# A helical minibinder against a cupin domain

The site on this cupin domain-containing protein from Erysipelothrix poses a problem of mixed chemistry. Its strands and loops expose acids, amides, a lysine and a tyrosine, so a binder must bury surface while compensating polar groups for the water they lose. Every structure here is a prediction, and every outcome is inferred from those predictions, never measured.

Target sequence: MELKDYGKEPSIFQIADLARQNDRYRTTLWTGEHVQVTLMSIPSGGGDVGLEIHDNEDQILFIVEGTGYVEMGYEKDNLTIQQEAHEGAMVIVPVNTWHNIKNAGDTTMKLFSIYSPVKHPFNTQQETK

Starting 85-residue minibinder: NEEEIKKLEAKIARKRAVIRFLIRELARLIRRRARVGRKIASGEGDADDLREYGALSRQIVRVTQNLAEAIRQLGELEAALAEAQ

Predicted starting complex, target first:
Amino acid sequence: MELKDYGKEPSIFQIADLARQNDRYRTTLWTGEHVQVTLMSIPSGGGDVGLEIHDNEDQILFIVEGTGYVEMGYEKDNLTIQQEAHEGAMVIVPVNTWHNIKNAGDTTMKLFSIYSPVKHPFNTQQETK
Amino acid sequence: NEEEIKKLEAKIARKRAVIRFLIRELARLIRRRARVGRKIASGEGDADDLREYGALSRQIVRVTQNLAEAIRQLGELEAALAEAQ
């Protein structure tokens, strides 16, 4: 399936297959009026999502393939949640929560993410972090 | 059974990967803290450097704790695999 933004069209995705197919750091798959689905690939050897905080969005991430190490908390310098996450893990990041997911494995980590509300521009195709 | 063994082997592989990652992270954090510490000791540090040193110290404690727990869990998984074989 071509990896592009199918937003606002009613859609059915084999989401795990598309996340595995994606080789970009970030690809928006479906950008709607209220939610956005993205695919992410995080390289091994120090790759991560990046330590961030979202001041307007909740975010849900799902690890499709690989092993992550999740850091979350309310203070940038005190991330009280720190634990492994592997295939099948769902990571829920409420608004105003510092978070990162680091690739703890030896292969590329594949994820999909849901934002509410929309975070990135329609049809974002970001090759690298 | 073979399905249980396969699941245990997968869990062991993932736990070993996490342990390797935590060892690398611990080394990185220790090196970074040492660098900040040398800046402070030389008299060139400021309030931001002191805060960074403290944050790194807290993170080193957490990573050390997580590494110890991961090693304990690996031992349990290895024991379970041996019992299943």
């Amino acid at each position: 399936m071509e990896l592009k933004d199918y937003g606002k069209e009613p859609s059915i995705f084999q989401i795990a297959d598309l996340a595995r197919q994606n080789d970009r750091y970030r690809t928006t798959l479906w950008t709607g009026e209220h939610v956005q689905v993205t695919l992410m690939s995080i390289p091994s050897g120090g790759g991560d999502v990046g330590l961030e905080i979202h001041d307007n969005e909740d975010q849900i991430l799902f690890i499709v393939e690989g092993t992550g190490y999740v850091e979350m908390g309310y203070e940038k310098d005190n991330l009280t949640i720190q634990q492994e996450a592997h295939e099948g893990a769902m990571v829920i990041v409420p608004v105003n929560t510092w978070h990162n997911i680091k690739n703890a494995g030896d292969t590329t980590m594949k994820l999909f993410s849901i934002y509410s509300p929309v975070k990135h521009p329609f049809n974002t195709q970001q090759e690298t972090k | 059974n073979e399905e249980e063994i396969k699941k245990l082997e997968a869990k062991i592989a993932r736990k070993r990967a996490v342990i390797r990652f935590l060892i690398r992270e611990l080394a990185r954090l220790i090196r970074r803290r040492a660098r900040v510490g040398r800046k402070i000791a030389s008299g060139e540090g400021d309030a931001d450097d002191l805060r960074e040193y403290g944050a790194l110290s807290r993170q080193i404690v957490r990573v050390t704790q997580n590494l110890a727990e991961a090693i304990r869990q690996l031992g349990e998984l290895e024991a379970a695999l041996a019992e299943a074989q």

Binder helix 1 lies against target Y69, E84 and the stretch from K102 to D106, while helix 2 runs past target D77, N78 and Q82. Substitutions always refer to the binder. Each design is built on and compared with the reference, the best so far, initially the starting sequence.

## The strands around target Y69 and Q82

Design 1 combines V18H, R62I and N66I, and is predicted to destabilize the complex severely. In the reference, V18 rests on target E84, R62 hydrogen-bonds to target N78, and N66 to target Y69 and the Q82 backbone. Isoleucine side chains cannot make those bonds, which may explain why no reliable pose emerges.

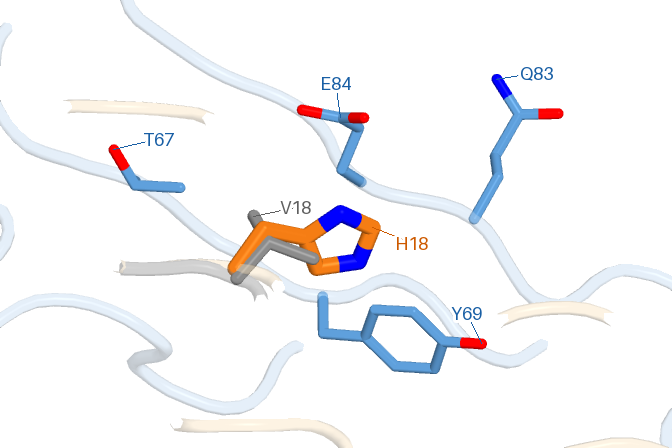
V18H overlaid on the reference pose near target T67, Y69 and E84, with the old side chain gray, the new one orange and target residues blue. Dashes in these pictures mark polar contacts in a single prediction; a bond that most other predictions lack is treated as absent in the text.

With K15Y, R58K, R62I and N66T, design 2 underperforms badly in silico. Its placement is uncertain, but tyrosine cannot keep K15's salt bridge to target E84, and lysine may alter R58's bridge to target D77. The hydrogen bonds from positions 62 and 66 are again at stake.

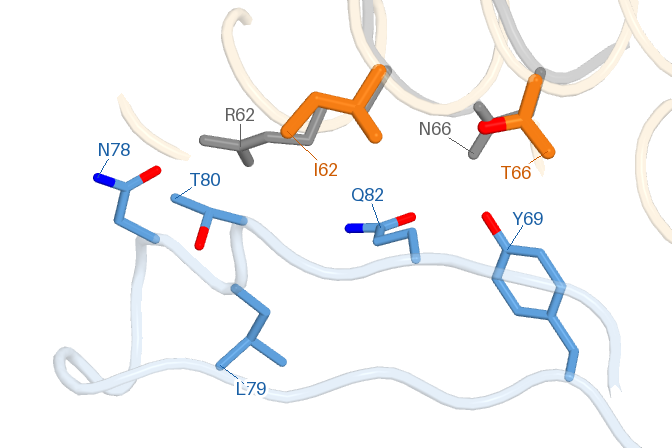
R62I and N66T beside target Y69, N78 and Q82.

Design 3 carries V18E, R20F and R62Q, which together are predicted to diminish binding sharply. No dependable complex is modelled, and charge is a plausible cause: E18 would put an acid against target E84, while F20 gives up the salt bridge to target D106.

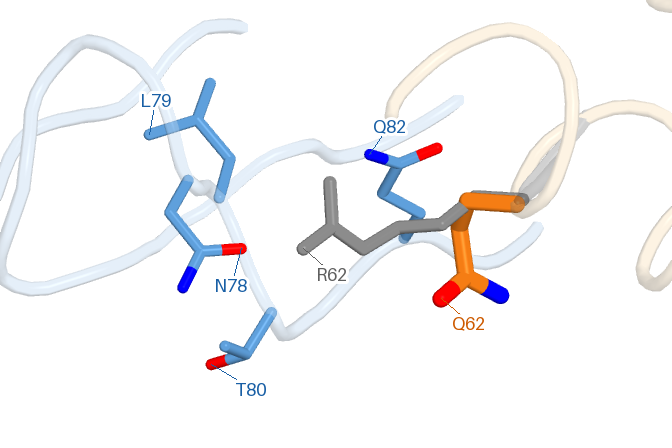
R62Q overlaid on the reference pose near target N78, T80 and Q82.

## The patch at target K102 and A104, and its surroundings

R14H and F21Y make design 4, which falls far short of the reference in silico. R14 only grazes target T67 and H86, whereas F21 sits against target Y69, K102 and A104. An added hydroxyl might crowd that patch, though without a settled pose neither substitution can be singled out.

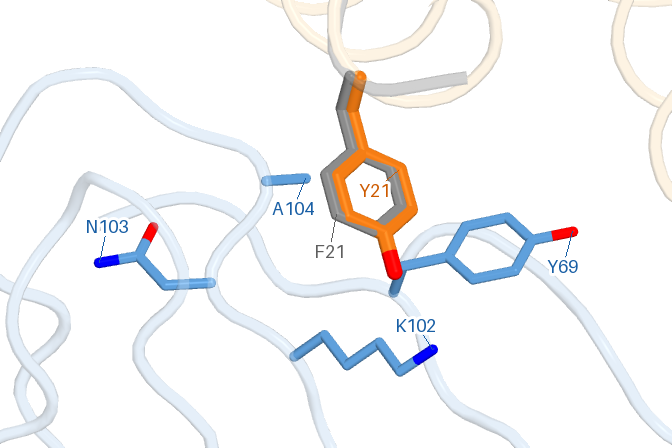
F21Y overlaid on the reference pose near target Y69, K102 and A104.

Design 5, with A17E and R62G, is predicted to destabilize the complex greatly. Glycine erases R62's bond to target N78 and its packing on Q82. Glutamate brings charge to where A17 skims target A104 and G105, near the acidic D106. The binder's position is left unresolved.

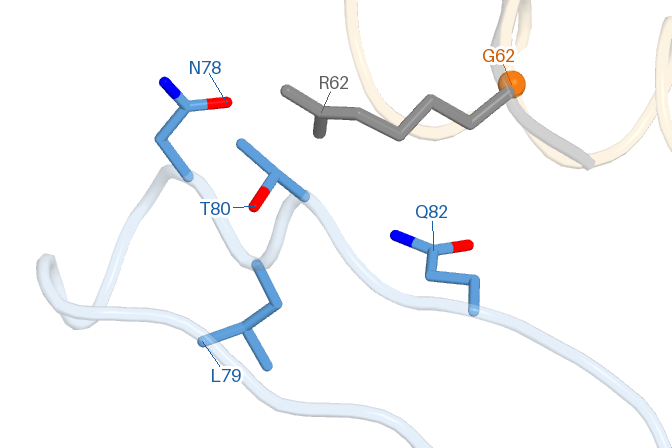
R62G overlaid on the reference pose near target N78, T80 and Q82.

Design 6 introduces R14S, K15H, F21W and R24F, and underperforms heavily in silico. Mostly neutral histidine is a poor stand-in for K15 opposite target E84, and tryptophan may be too large for F21's patch. R24 has no lasting contact to lose, and the new arrangement cannot be modelled reliably.

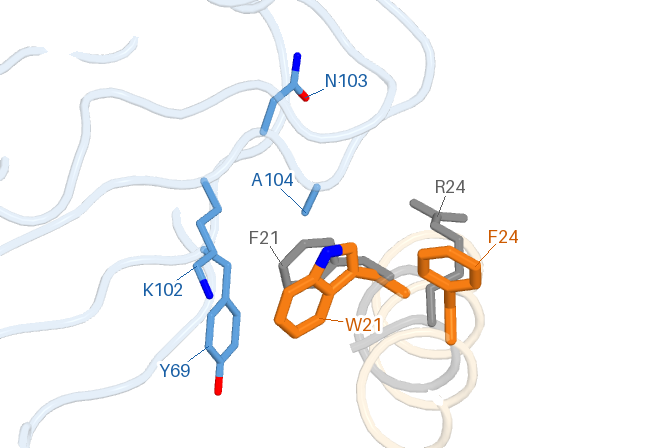
F21W and R24F overlaid on the reference pose near target Y69, K102 and A104.

In design 7, R14Y and F21H are predicted to diminish binding markedly. Again no trustworthy pose appears. Tyrosine, tryptophan and histidine at position 21 have all fared poorly, suggesting that the patch prefers phenylalanine's size and nonpolar ring, although position 14 changes alongside each.

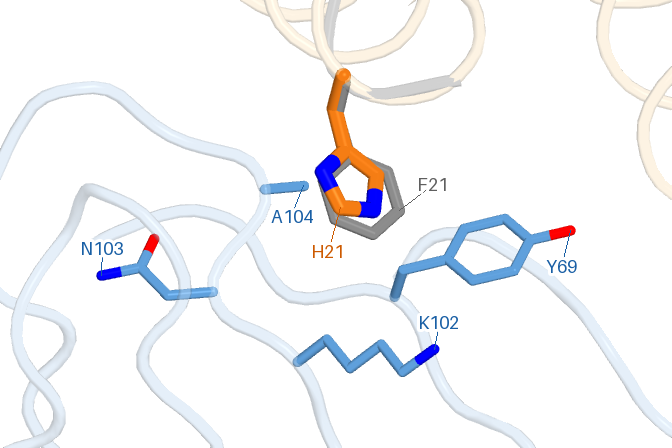
F21H overlaid on the reference pose near target Y69, K102 and A104.

## Helix 2 along target N78 to Q82

A17I with Q59Y, design 8, underperforms by a wide margin in silico. Both add bulk, one next to target A104 and G105, the other where Q59 hydrogen-bonds to target E71. Crowding is possible, but the pose is too uncertain to show it.

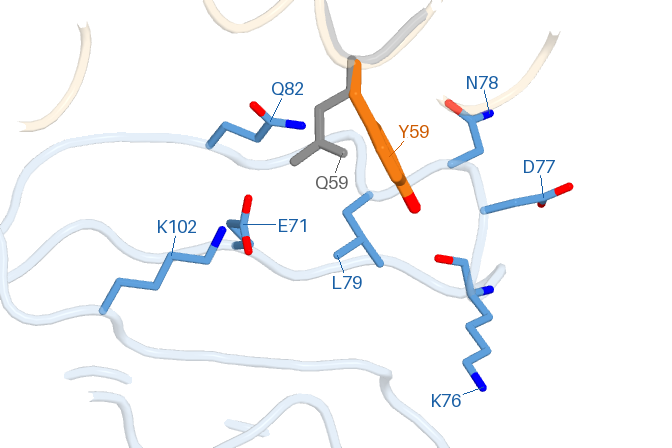
Q59Y overlaid on the reference pose near target E71, N78 and Q82.

Design 9 brings A10R, I19V, Q59N and R62Y, and is predicted to stabilize the complex substantially. The shorter N59 bonds to target Q82 instead of E71. Y62 keeps the hydrogen bond to target N78 and packs against T80 as well as Q82, while N66 gains packing on target Y69. Tyrosine plausibly suits this surface by pairing a broad, rigid ring with a polar tip. Positions 10 and 19 make no persistent contact, though their contribution cannot be excluded. This design becomes the reference.

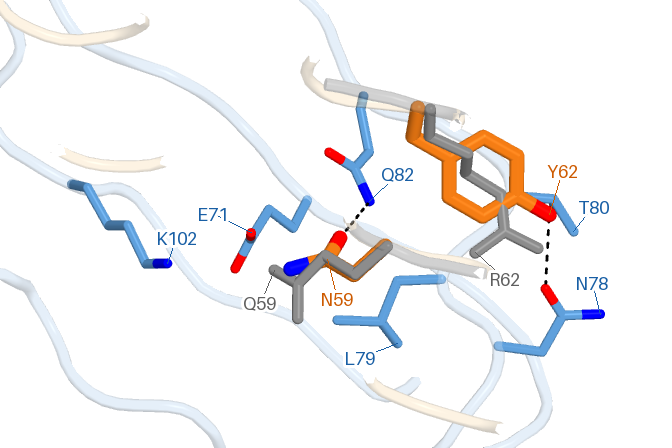
R62Y and Q59N with target E71, N78, T80 and Q82.

## Helix 1 from target T67 to D106

Design 10 has K15R, F21M and L22F, and is predicted to destabilize the complex strongly. Arginine preserves the charge facing target E84, but F21 and L22 both lean on target Y69. Losing one ring and adding another may spoil that fit, though the model offers no firm pose to check.

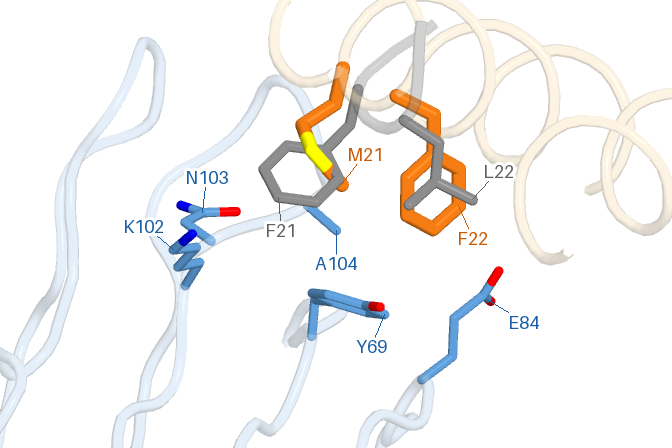
K15R's companion substitutions, F21M and L22F, beside target Y69, K102 and A104.

For design 11, R14L, K15N and R20K are predicted to diminish binding steeply. R14, now packed against target T67 and H86, is replaced, N15 cannot form a salt bridge with target E84, and K20 may reach target D106 less well. The docking becomes ambiguous.

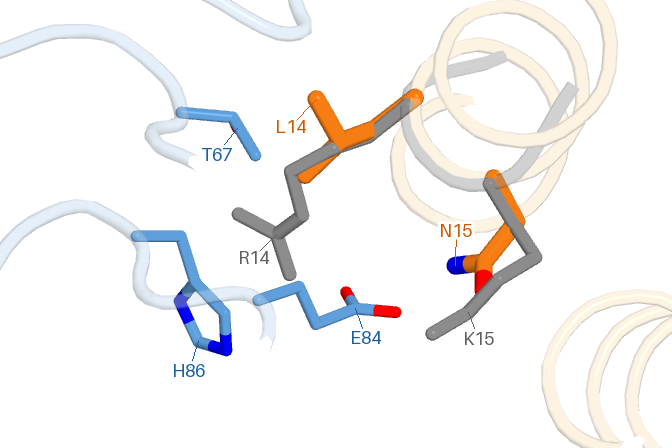
R14L and K15N overlaid on the reference pose near target T67, E84 and H86.

Design 12, with A17M and R51N, roughly matches the reference in silico. Flexible M17 packs against target D106, which alanine only brushed, while N51 drops a faint contact with target D77. R14 gains a hydrogen bond to target H86 and Y62 reaches target L79. These contacts bring no clear advantage, so the reference stays.

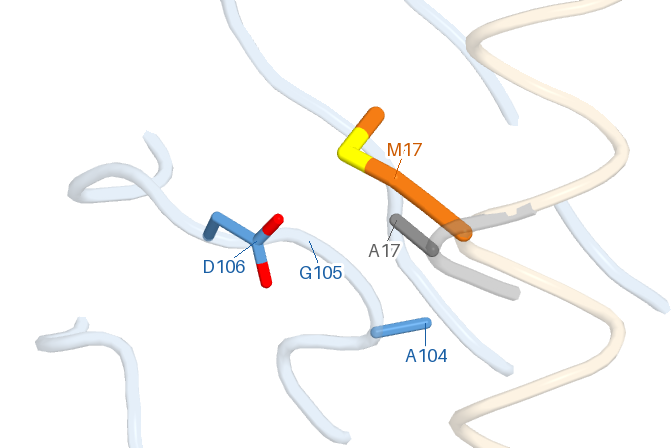
A17M beside target A104, G105 and D106.

E25L, R58A and N66S leave design 13 underperforming severely in silico. Leucine forfeits the salt bridge to target K102, alanine gives up R58's hold on target D77 and N78, and serine may be too short to engage target Y69. Any of these could account for the lack of a credible pose.

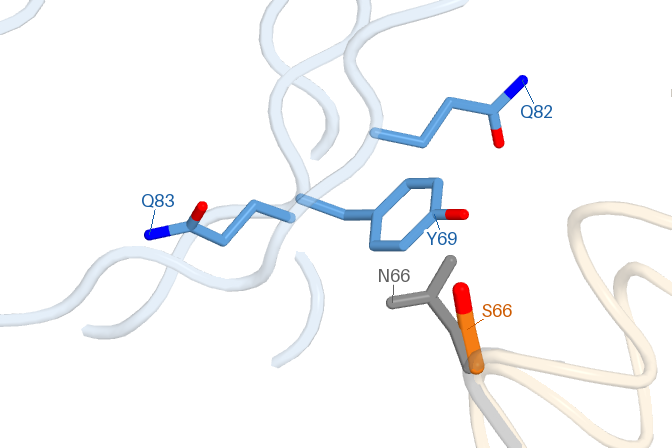
N66S overlaid on the reference pose near target Y69 and Q82.

Design 14 combines R14E, A17Q, L22V and A55M, with a large predicted loss of complex stability. V22 may fall short of target Y69, M55 could crowd target D77, and E14 adds acid beside an already acidic site. With the pose undetermined, these remain conjectures.

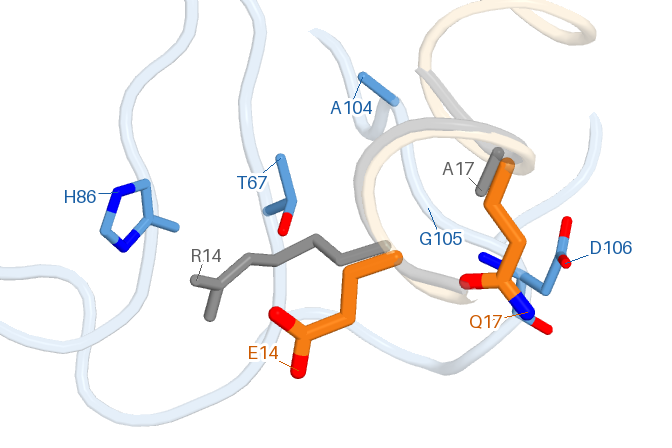
R14E and A17Q overlaid on the reference pose near target T67, H86 and D106.

Design 15 pairs R14I with R32E and is predicted to boost binding. I14 makes only glancing contact with target T67 and H86, less than arginine did, and position 32 has no regular partner before or after. The contacts do not explain the gain. Both substitutions pass into the new reference.

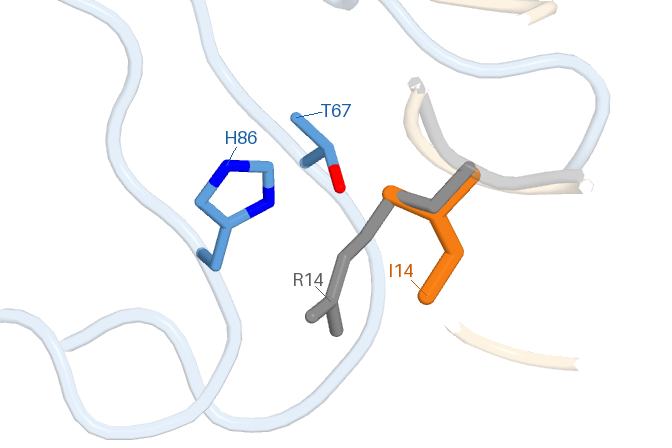
R14I beside target T67 and H86.

## The contact faces and periphery of both helices

With R10A, N59Q, Y62R and A79R, design 16 underperforms greatly in silico. A10 loses a salt bridge that R10 makes to target E87 in the current reference, and Q59 trades the bond to target Q82 for a slight touch on E71. R62 still bonds to target N78 and adds a bond to the L79 backbone, but loses tyrosine's packing on L79 and T80. R58 also loses its packing on target N78, and R79 finds no partner. Three substitutions undo changes from design 9, supporting their value as a group.

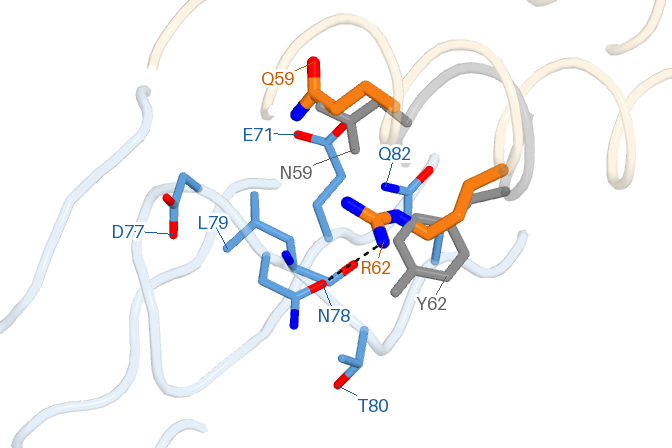
Y62R and N59Q with target E71, N78, T80 and Q82.

R10K and V18R, in design 17, are predicted to diminish binding drastically. Lysine retains the charge facing target E87, and arginine might seem a natural partner for target E84, yet no convincing pose results. Histidine, glutamate and arginine at position 18 all appear in poor designs, hinting that compact valine fits better than a larger polar residue of any charge.

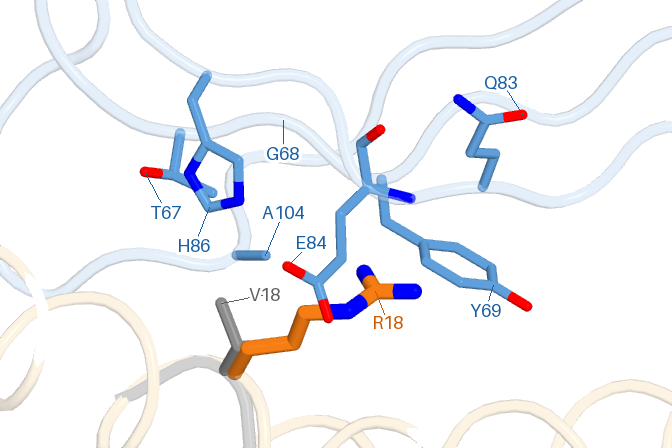
V18R overlaid on the reference pose near target T67, Y69 and E84.

Design 18 carries E25R, A55K and Y62S, and is predicted to destabilize the complex profoundly. R25 would face target K102 with like charge, and S62 lacks the ring that covers target L79, T80 and Q82. K55 could in principle pair with target D77, but the binder has no well-defined placement.

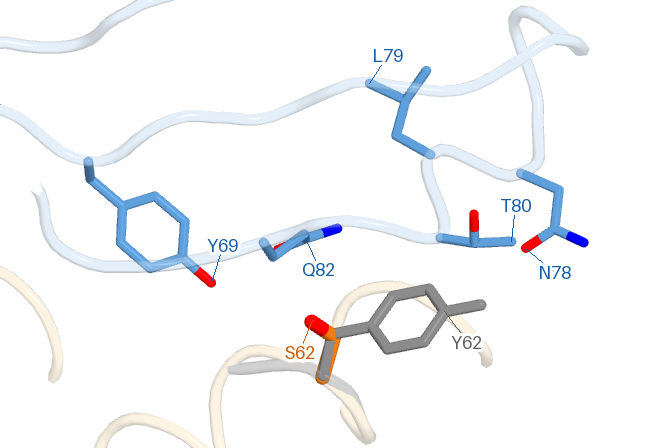
Y62S overlaid on the reference pose near target N78, T80 and Q82.

Design 19, with I30K, V61G and E83A, outperforms the reference in silico. None of these positions contacts the target consistently, before or after, although F21 gains packing on target N103. The helices may shift subtly, but the cause is unclear, especially as glycine usually weakens a helix. All three substitutions are kept.

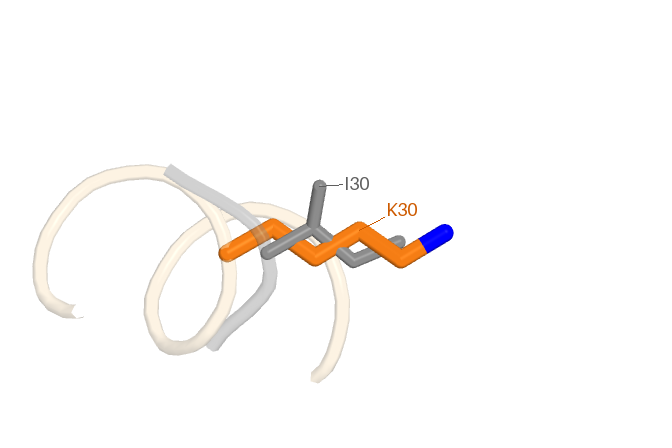
I30K, with no target residue close enough to be drawn.

## What the target asks of a binder

Design 19 is the best overall, far outperforming the start in silico with a confidently predicted interface. It carries A10R, R14I, I19V, I30K, R32E, Q59N, V61G, R62Y and E83A.

Final sequence: NEEEIKKLERKIAIKRAVVRFLIRELARLKRERARVGRKIASGEGDADDLREYGALSRNIGYVTQNLAEAIRQLGELEAALAAAQ

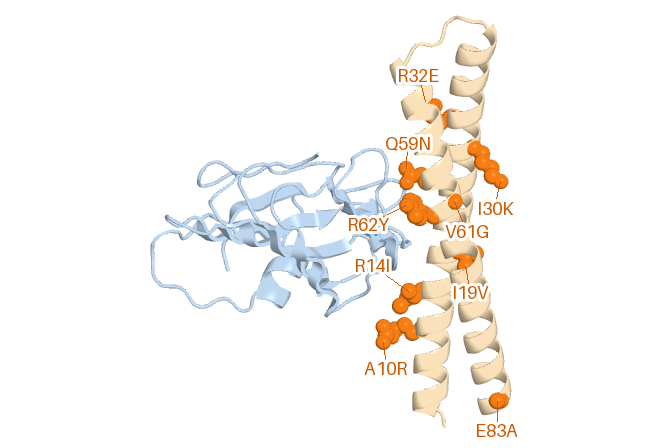
The final complex, with the target pale blue, the binder pale orange and side chains that differ from the start as orange spheres.

On helix 1, the predictions favor a nonpolar cluster: F21 against target Y69 and K102 to A104, L22 against Y69, and compact V18 against E84. Complementary charges surround it, with K15 facing target E84, R20 facing D106 and E25 facing K102.

On helix 2, they favor side chains that can both pack and hydrogen-bond: Y62 across target N78, T80 and Q82, R58 at D77 and N78, and N66 at Y69 and the Q82 backbone. N59 adds a short amide for target Q82, and small A55 sits against D77.

The predictions argue against removing or reversing the paired charges, reshaping the nonpolar cluster, and placing small or aliphatic residues at positions 62 and 66. Because every design changes several residues, these preferences are inferences from combinations, with no single substitution isolated.